Q: A phenylalanine sits on a loop beside a helix in the target, a DNA-binding response regulator from Flavobacteriaceae. How does a nanobody fare against that site?

Target: MQKEFTIVVADDHPILLEGIVAVIKNEFPRAEITTVNNGADALQKIAHKSPDIAILDIEMPFLDGIEVVRKLRLTTNKTKIIILTLHKEKIFFNEIQDLDIYGYLLKEFSVDEITKCIIAVLNNEKFYSNSIDKYRANNQKKHPEFTKSEVNILKLIATGKTSKKIAEMLFVSVKTIHSHRYNICKKLQLKPENNSLIKWVYQNKNAY

Starting nanobody: EVQLVESGGGLVQAGGSLRLSCVASGIIFSDNILAWYRQPPGNERDWVATILNSETQYADSVKGRFTVSRDNAKNTLYLQMNSLEPEDTATYYCWDSDGLIWGQGTLVTVSS

This is the structural model for those sequences.
């Protein structure tokens, strides 16, 4: 049965983008394909058109593919997302578990892999290429175990919130927040210097 | 409550120049990703240019002719359009990534 669906494909490499489009057209002749070449236009097109599927490169100008998904999840958009990447180590699975991403492919995918991925996603099933699935399992074992409170605090620091603002948001004292920050620094073996934790938070978003 | 208002459109001869402005109210421009789009008559809305801080990117069709800039103190996004061609005829829209909102558009007509 020939499936009619709409799809956005986002990648900042024109030759790869043309190749992906050609494969999709050949395997799904009734698909309506829109292409974009940066993360800001990807966000705009997905939010405006509400396609059935979006294939997003992780590394794009302005917004990476994960940031596009984060912004879409602040809306009622229901587009099913497939992440496409050259480098599996750029996927920070602990940070993206709640983003409801359906597919993960390497850019070295075969015609068979992308075809199976699109079919699975159209059937509300998740798809991981084998090497990405292996990397996901190994990577999740390499970070310190944070409490739920510590993860929440780390996320608020990542958004630029001060200890005073975090204390207000969580209905605790500023001293309590300072104690949490101190304990997090100890878990990470960081010196309790002025900017050490915020630098770590920006550099290690996959660990919390 | 949040609004984007474009201005500066009009009729211009081929080879001419126009400067479009987009003024925001209800939000303050800071580290927003801002963009210009255009909708030619009878066609879909196409991407023109994007700016984040000082980083810019342009559609191939406008590279070297159009310049996007922003003035956060005036809460304003600009599009300087030089060497205009009849194919640049369109309604031009401002877009903000944070609010996922559009302006009302400003019409640019380039006569041959």
């Amino acid at each position: 049965m020939q499936k009619e669906f709409t799809i956005v494909v986002a990648d900042d490499h024109p030759i790869l983008l043309e190749g992906i489009v050609a494969v999709i057209k050949n395997e799904f002749p009734r698909a309506e394909i829109t292409t974009v070449n940066n993360g800001a236009d990807a966000l705009q097109k997905i939010a405006h058109k509400s396609p059935d599927i979006a294939i997003l490169d992780i590394e794009m100008p302005f917004l990476d593919g994960i940031e596009v998904v984060r912004k879409l999840r602040l809306t009622t958009n229901k587009t099913k997302i497939i992440i496409l990447t050259l480098h599996k180590e750029k996927i920070f699975f602990n940070e993206i578990q709640d983003l409801d991403i359906y597919g993960y492919l390497l850019k070295e995918f075969s015609v068979d892999e992308i075809t199976k991925c699109i079919i699975a996603v159209l059937n509300n099933e998740k798809f991981y290429s084998n090497s990405i699935d292996k990397y996901r399992a190994n990577n999740q074992k390499k970070h310190p175990e944070f409490t739920k409170s510590e993860v929440n605090i780390l996320k608020l620091i990542a958004t630029g919130k001060t200890s005073k603002k975090i204390a207000e948001m969580l209905f605790v004292s500023v001293k309590t927040i300072h104690s949490h920050r101190y304990n997090i620094c100890k878990k990470l073996q960081l010196k309790p210097e002025n900017n050490s934790l915020i630098k770590w938070v920006y550099q290690n978003k996959n660990a919390y | 409550e949040v609004q984007l208002v474009e201005s500066g459109g009009g009729l211009v001869q081929a080879g001419g120049s126009l400067r479009l402005s987009c003024v925001a109210s209800g939000i303050i421009f800071s580290d927003n990703i801002l963009a210009w789009y255009r909708q030619p008559p009878g066609n879909e809305r196409d991407w023109v240019a994007t700016i984040l801080n000082s980083e810019t990117q342009y559609a191939d069709s406008v590279k070297g002719r159009f310049t996007v800039s922003r003035d956060n103190a005036k809460n304003t996004l600009y599009l300087q359009m030089n060497s205009l061609e009849p194919e640049d005829t369109a309604t031009y829209y401002c877009w903000d990534s944070d609010g996922l909102i559009w302006g009302q558009g400003t019409l640019v007509t380039v006569s041959s």

A: Its CDR1 and CDR2 gather around that residue, the target's Phe62, while its framework and CDR3 meet the helix carrying Asp41, Leu43 and Gln44. Numbering is sequential along each chain, with no antibody scheme. Every structure and binding effect here is computed, not measured. Each mutant is compared with the template, the best design so far.

Q: What does L100H do? The binder's Leu100, in CDR3, rests against the target's Leu43.

A: It is predicted to be strongly deleterious, and no reliable pose emerges. Polar histidine is probably a poor partner for a leucine side chain.

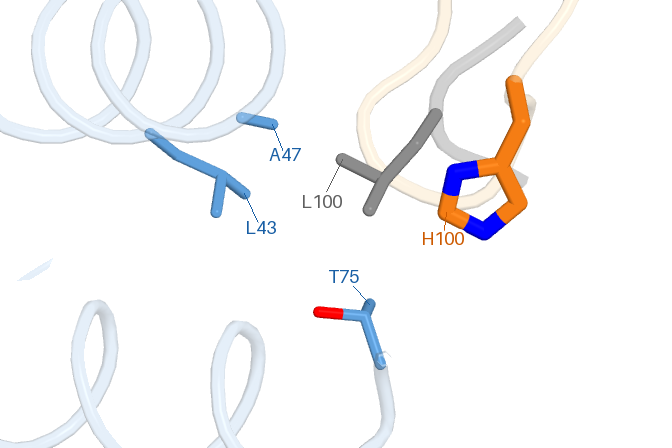
L100H near the target's Leu43, Ala47 and Thr75, with the old side chain gray, the new one orange and target residues blue. Each close-up shows one of several predicted models, with close polar atoms joined by dashes; the description keeps to bonds found in a majority of the models.

Q: And I33Y/T56L? Ile33 in CDR1 contacts the target's Phe62 and Leu63, while Thr56 in CDR2 only grazes Phe62.

A: Predicted affinity is far lower, with no dependable placement of the binder. Tyrosine may be too bulky there, but the swaps cannot be judged separately.

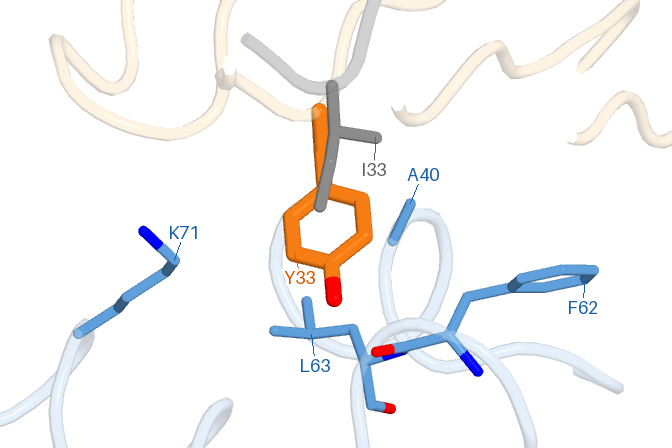
I33Y with the target's Ala40, Phe62, Leu63 and Lys71.

Q: Trp95 in CDR3 covers the target's Ala40, Leu43 and Gln44. What happens with W95L?

A: The swap is predicted to be neutral, so the template stays. Leu95 retains only the target's Gln44, which the binder's Leu100 now touches too. A smaller hydrophobic residue seems adequate, perhaps because its neighbour compensates.

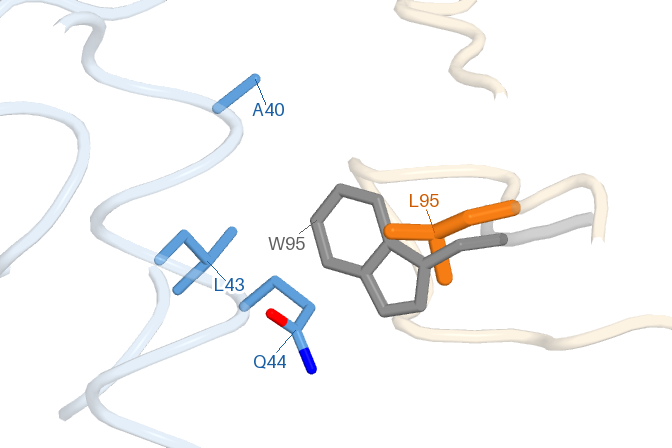
W95L with the target's Ala40, Leu43 and Gln44.

Q: What about W95S, at that same contact with the helix?

A: This mutant is much less likely to bind, by the model, and its pose is uncertain. Since leucine is tolerated, serine probably offers too little nonpolar bulk.

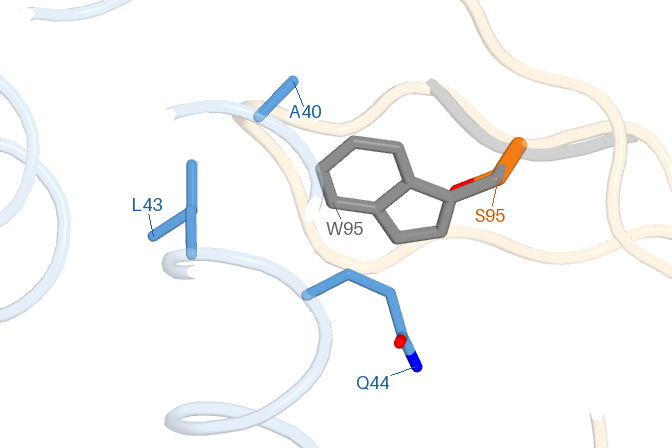
W95S laid onto the template's pose, with the target's Ala40, Leu43 and Gln44.

Q: Glu55 in CDR2 lies against the target's Phe62. How does E55Q compare?

A: Predicted affinity is higher, and this becomes the template. Gln55 makes the same contact, so the contacts alone don't explain the gain. Plausibly, an uncharged amide costs less to shield from water beside an aromatic ring than a carboxylate does.

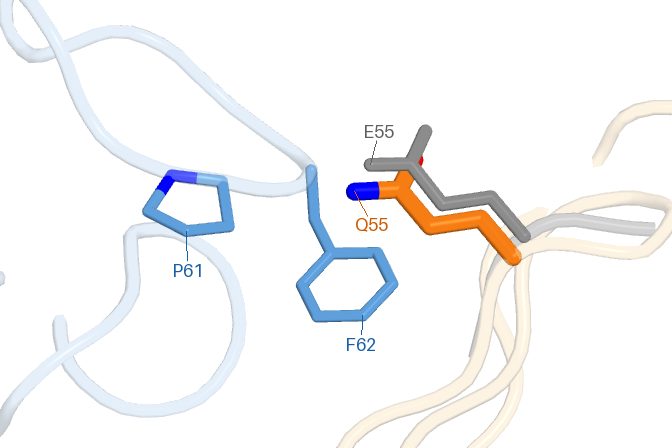
E55Q with the target's Pro61 and Phe62.

Q: Take I33V/Q57M. Ile33 touches the target's Phe62 and Leu63; Gln57, in CDR2, hydrogen-bonds to its Asn38 and leans on Phe62.

A: The model finds binding about unchanged, and neither swap is kept. Val33 loses the target's Leu63. Met57 gives up the hydrogen bond but spreads across the target's Asn37, Asn38, Pro61 and Phe62. A loss and a gain may be cancelling.

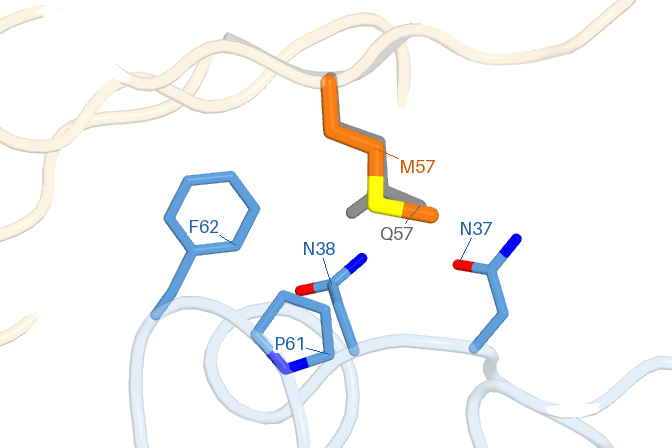
Q57M with the target's Asn37, Asn38, Pro61 and Phe62.

Q: In CDR3, Asp98 forms a salt bridge with the target's Lys71, and Leu100 meets its Leu43. What comes of D98L/L100F?

A: The pair is predicted to be severely deleterious, leaving no trustworthy pose. Leucine cannot pair with a charge, and phenylalanine may crowd the helix. Either or both could be responsible.

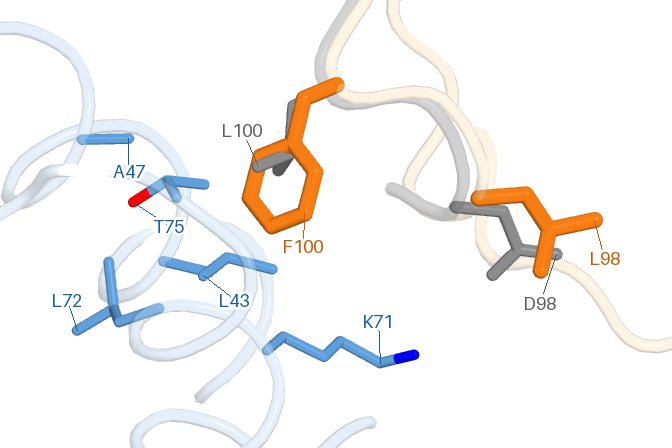
D98L/L100F with the target's Leu43, Ala47, Lys71, Leu72 and Thr75.

Q: And L52Y/D98S? Leu52 in CDR2 sits on the target's Phe62, and Asp98 supplies that salt bridge.

A: Binding is much less likely, by the model. Tyr52 still meets the target's Phe62, but Ser98 has no stable partner. The missing charge pair is one suspect and the larger ring another.

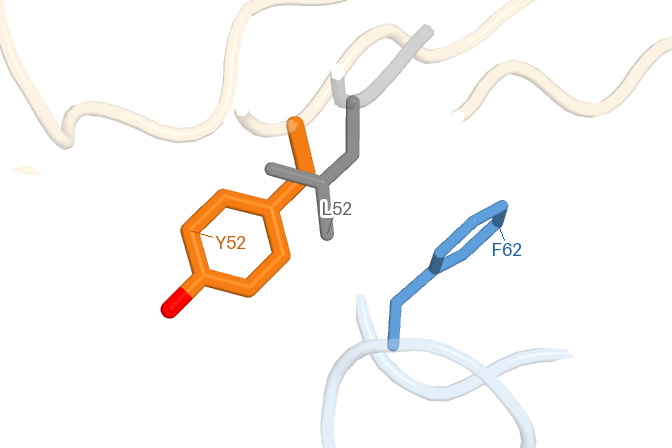
L52Y with the target's Phe62.

Q: Thr50 in CDR2 also touches the target's Phe62. What does T50Y bring?

A: Lower predicted affinity. Tyr50 contacts the target's Asn38 and Ala40 instead. The binder's Trp47 gains the target's Asn38, and its Leu100 gains Ala47 and Thr75. However, its Ile33 leaves the target's Phe62, its Trp95 leaves Ala40, and its Gln57 loses the hydrogen bond to Asn38. The big ring seems to shift the binder into a poorer fit.

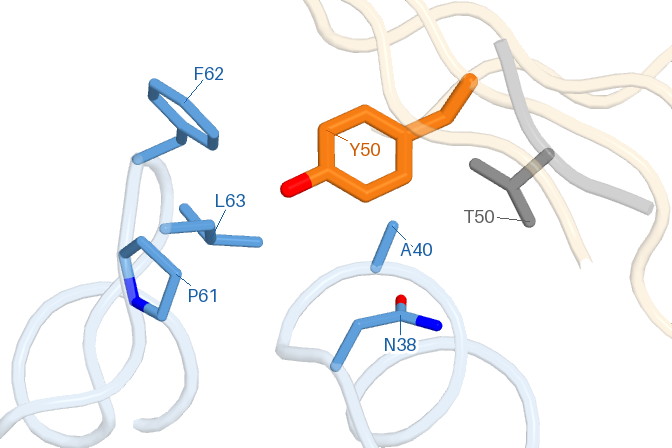
T50Y with the target's Asn38, Ala40, Pro61, Phe62 and Leu63.

Q: How does I33Y/T56L fare on the template carrying Gln55? As before, Ile33 meets the target's Phe62 and Leu63, and Thr56 brushes Phe62.

A: Again it is predicted to be strongly deleterious, with no settled pose. Valine was tolerated at the binder's position 33 in another pair, which fits a space too tight for tyrosine, though Leu56 could equally be at fault.

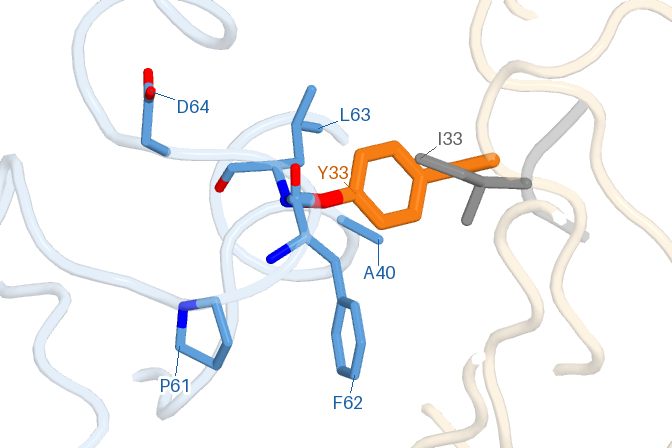
I33Y with the target's Ala40, Pro61, Phe62, Leu63 and Asp64.

Q: What of F29I/Q57M? Phe29 in CDR1 has no consistent target contact, and Gln57 engages the target's Asn38 and Phe62.

A: Together they are predicted to be beneficial, and both enter the template. Ile29 remains off the interface, while Met57 lies along the target's Asn38, Pro61 and Phe62. A flexible nonpolar chain suits proline and phenylalanine rings and may outweigh the lost hydrogen bond. Still, Met57 brought no net gain alongside Val33, and Ile29 might act indirectly, so neither swap gets sole credit.

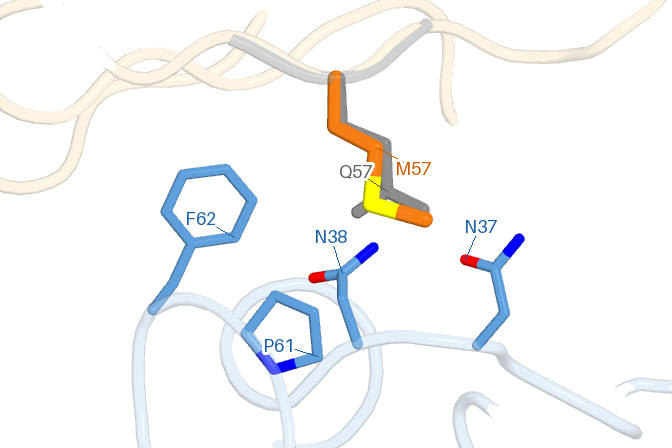
Q57M with the target's Asn37, Asn38, Pro61 and Phe62, the old binder laid onto the new pose.

Q: Consider I28V/M57A. Ile28 in CDR1 makes no lasting target contact, and Met57 spans the target's Asn38, Pro61 and Phe62.

A: Predicted affinity is lower. Val28 also has no steady partner, and Ala57 reaches only the target's Phe62. The shorter reach is the likelier cause, although it isn't isolated.

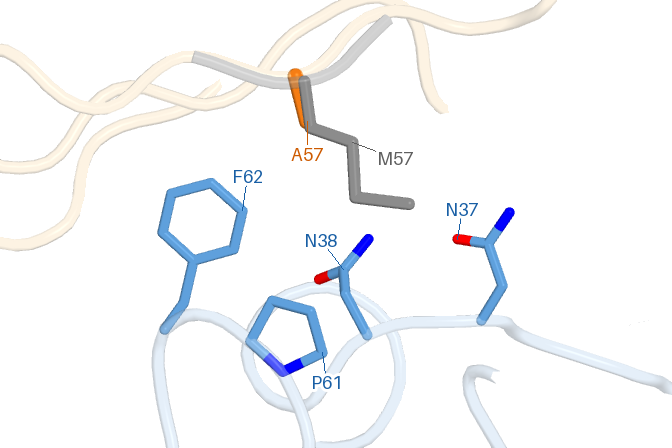
M57A with the target's Asn37, Asn38, Pro61 and Phe62.

Q: What about D98S alone, at the salt bridge to the target's Lys71?

A: The model makes this mutant less likely to bind. Ser98 holds no steady contact, so the charge pair appears to matter. The drop is smaller than for L52Y/D98S, suggesting that Tyr52 added harm there, though the templates differ.

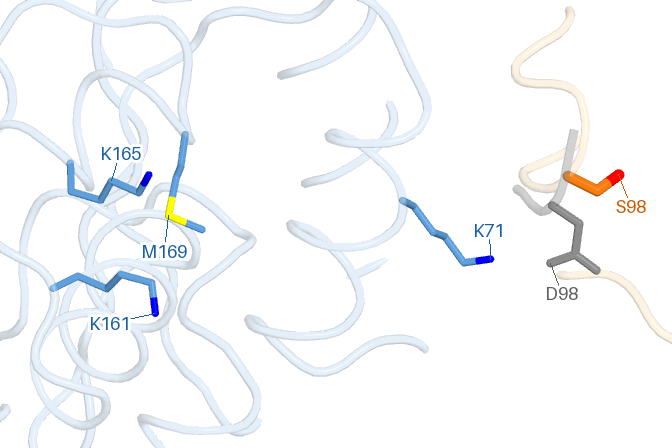
D98S with the target's Lys71, Lys161, Lys165 and Met169.

Q: Ser97 in CDR3 just skims the target's Leu43 and Lys71. How does S97L turn out?

A: Predicted affinity is far lower. Leu97 contacts the target's Ala40, Leu43, Leu63 and Lys71, but the binder's Asp98 loses its salt bridge, its Trp95 leaves the target's Leu43, and its Tyr37 no longer packs against the target's Asp41. The leucine probably acts as a wedge, gaining contacts at its neighbours' expense.

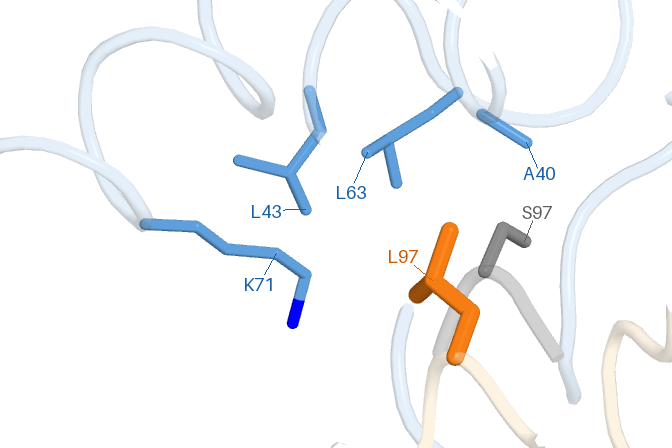
S97L with the target's Ala40, Leu43, Leu63 and Lys71.

Q: And L52G, where the binder's Leu52 rests on the target's Phe62?

A: It is predicted to be beneficial and becomes the template. Gly52 hardly reaches the target's Phe62, so new contacts don't explain the result. Glycine may ease crowding or let CDR2 bend more comfortably, which would also fit the poor showing of the mutant with Tyr52.

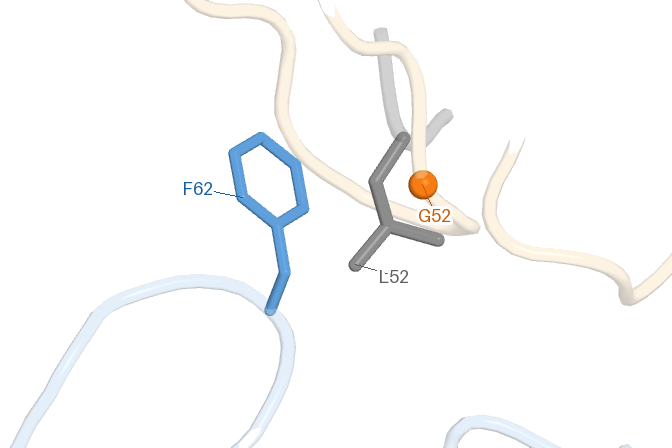
L52G with the target's Phe62.

Q: Which design is best overall?

A: The one carrying F29I/L52G/E55Q/Q57M. Its predicted affinity is far higher than the starting nanobody's, and its modelled interface is confident.

Final nanobody: EVQLVESGGGLVQAGGSLRLSCVASGIIISDNILAWYRQPPGNERDWVATIGNSQTMYADSVKGRFTVSRDNAKNTLYLQMNSLEPEDTATYYCWDSDGLIWGQGTLVTVSS

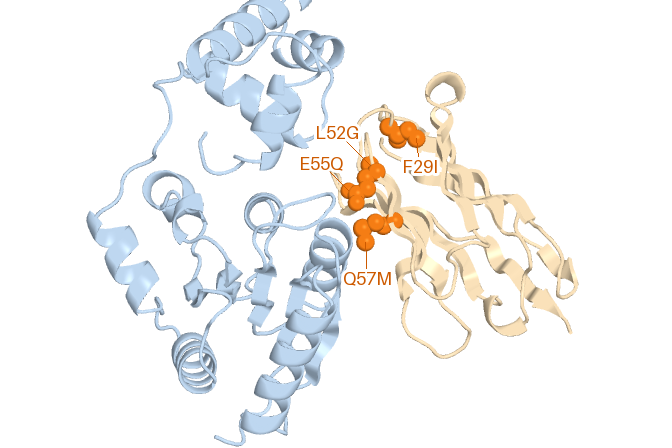
The final complex, with the target pale blue, the binder pale orange and the side chains that differ from the start as orange spheres.

Q: So what does this target want from a binder?

A: Around its Phe62, the predictions favor uncharged side chains of modest bulk: the binder's Ile33, Thr50 and Gln55, with Met57 extending to the target's Pro61, and glycine at binder position 52. Against the target's Leu43 and Gln44, they favor the binder's Leu100 and a sizeable hydrophobic residue at 95, tryptophan or leucine. They also favor the binder's Asp98 opposite the target's Lys71, with a small residue at 97.

The framework contacts persist, though no swap tests them: the binder's Tyr37 hydrogen-bonds to the target's Asp41, its Trp47 lies against that aspartate, its Glu44 pairs with the target's Lys49, and its Trp102 meets the target's Gln44.

The predictions argue against serine at binder positions 95 or 98, histidine at 100, and extra bulk at 50 or 97. Aromatic rings at 33, 52 and 100 are suspect too, though seen only in paired swaps.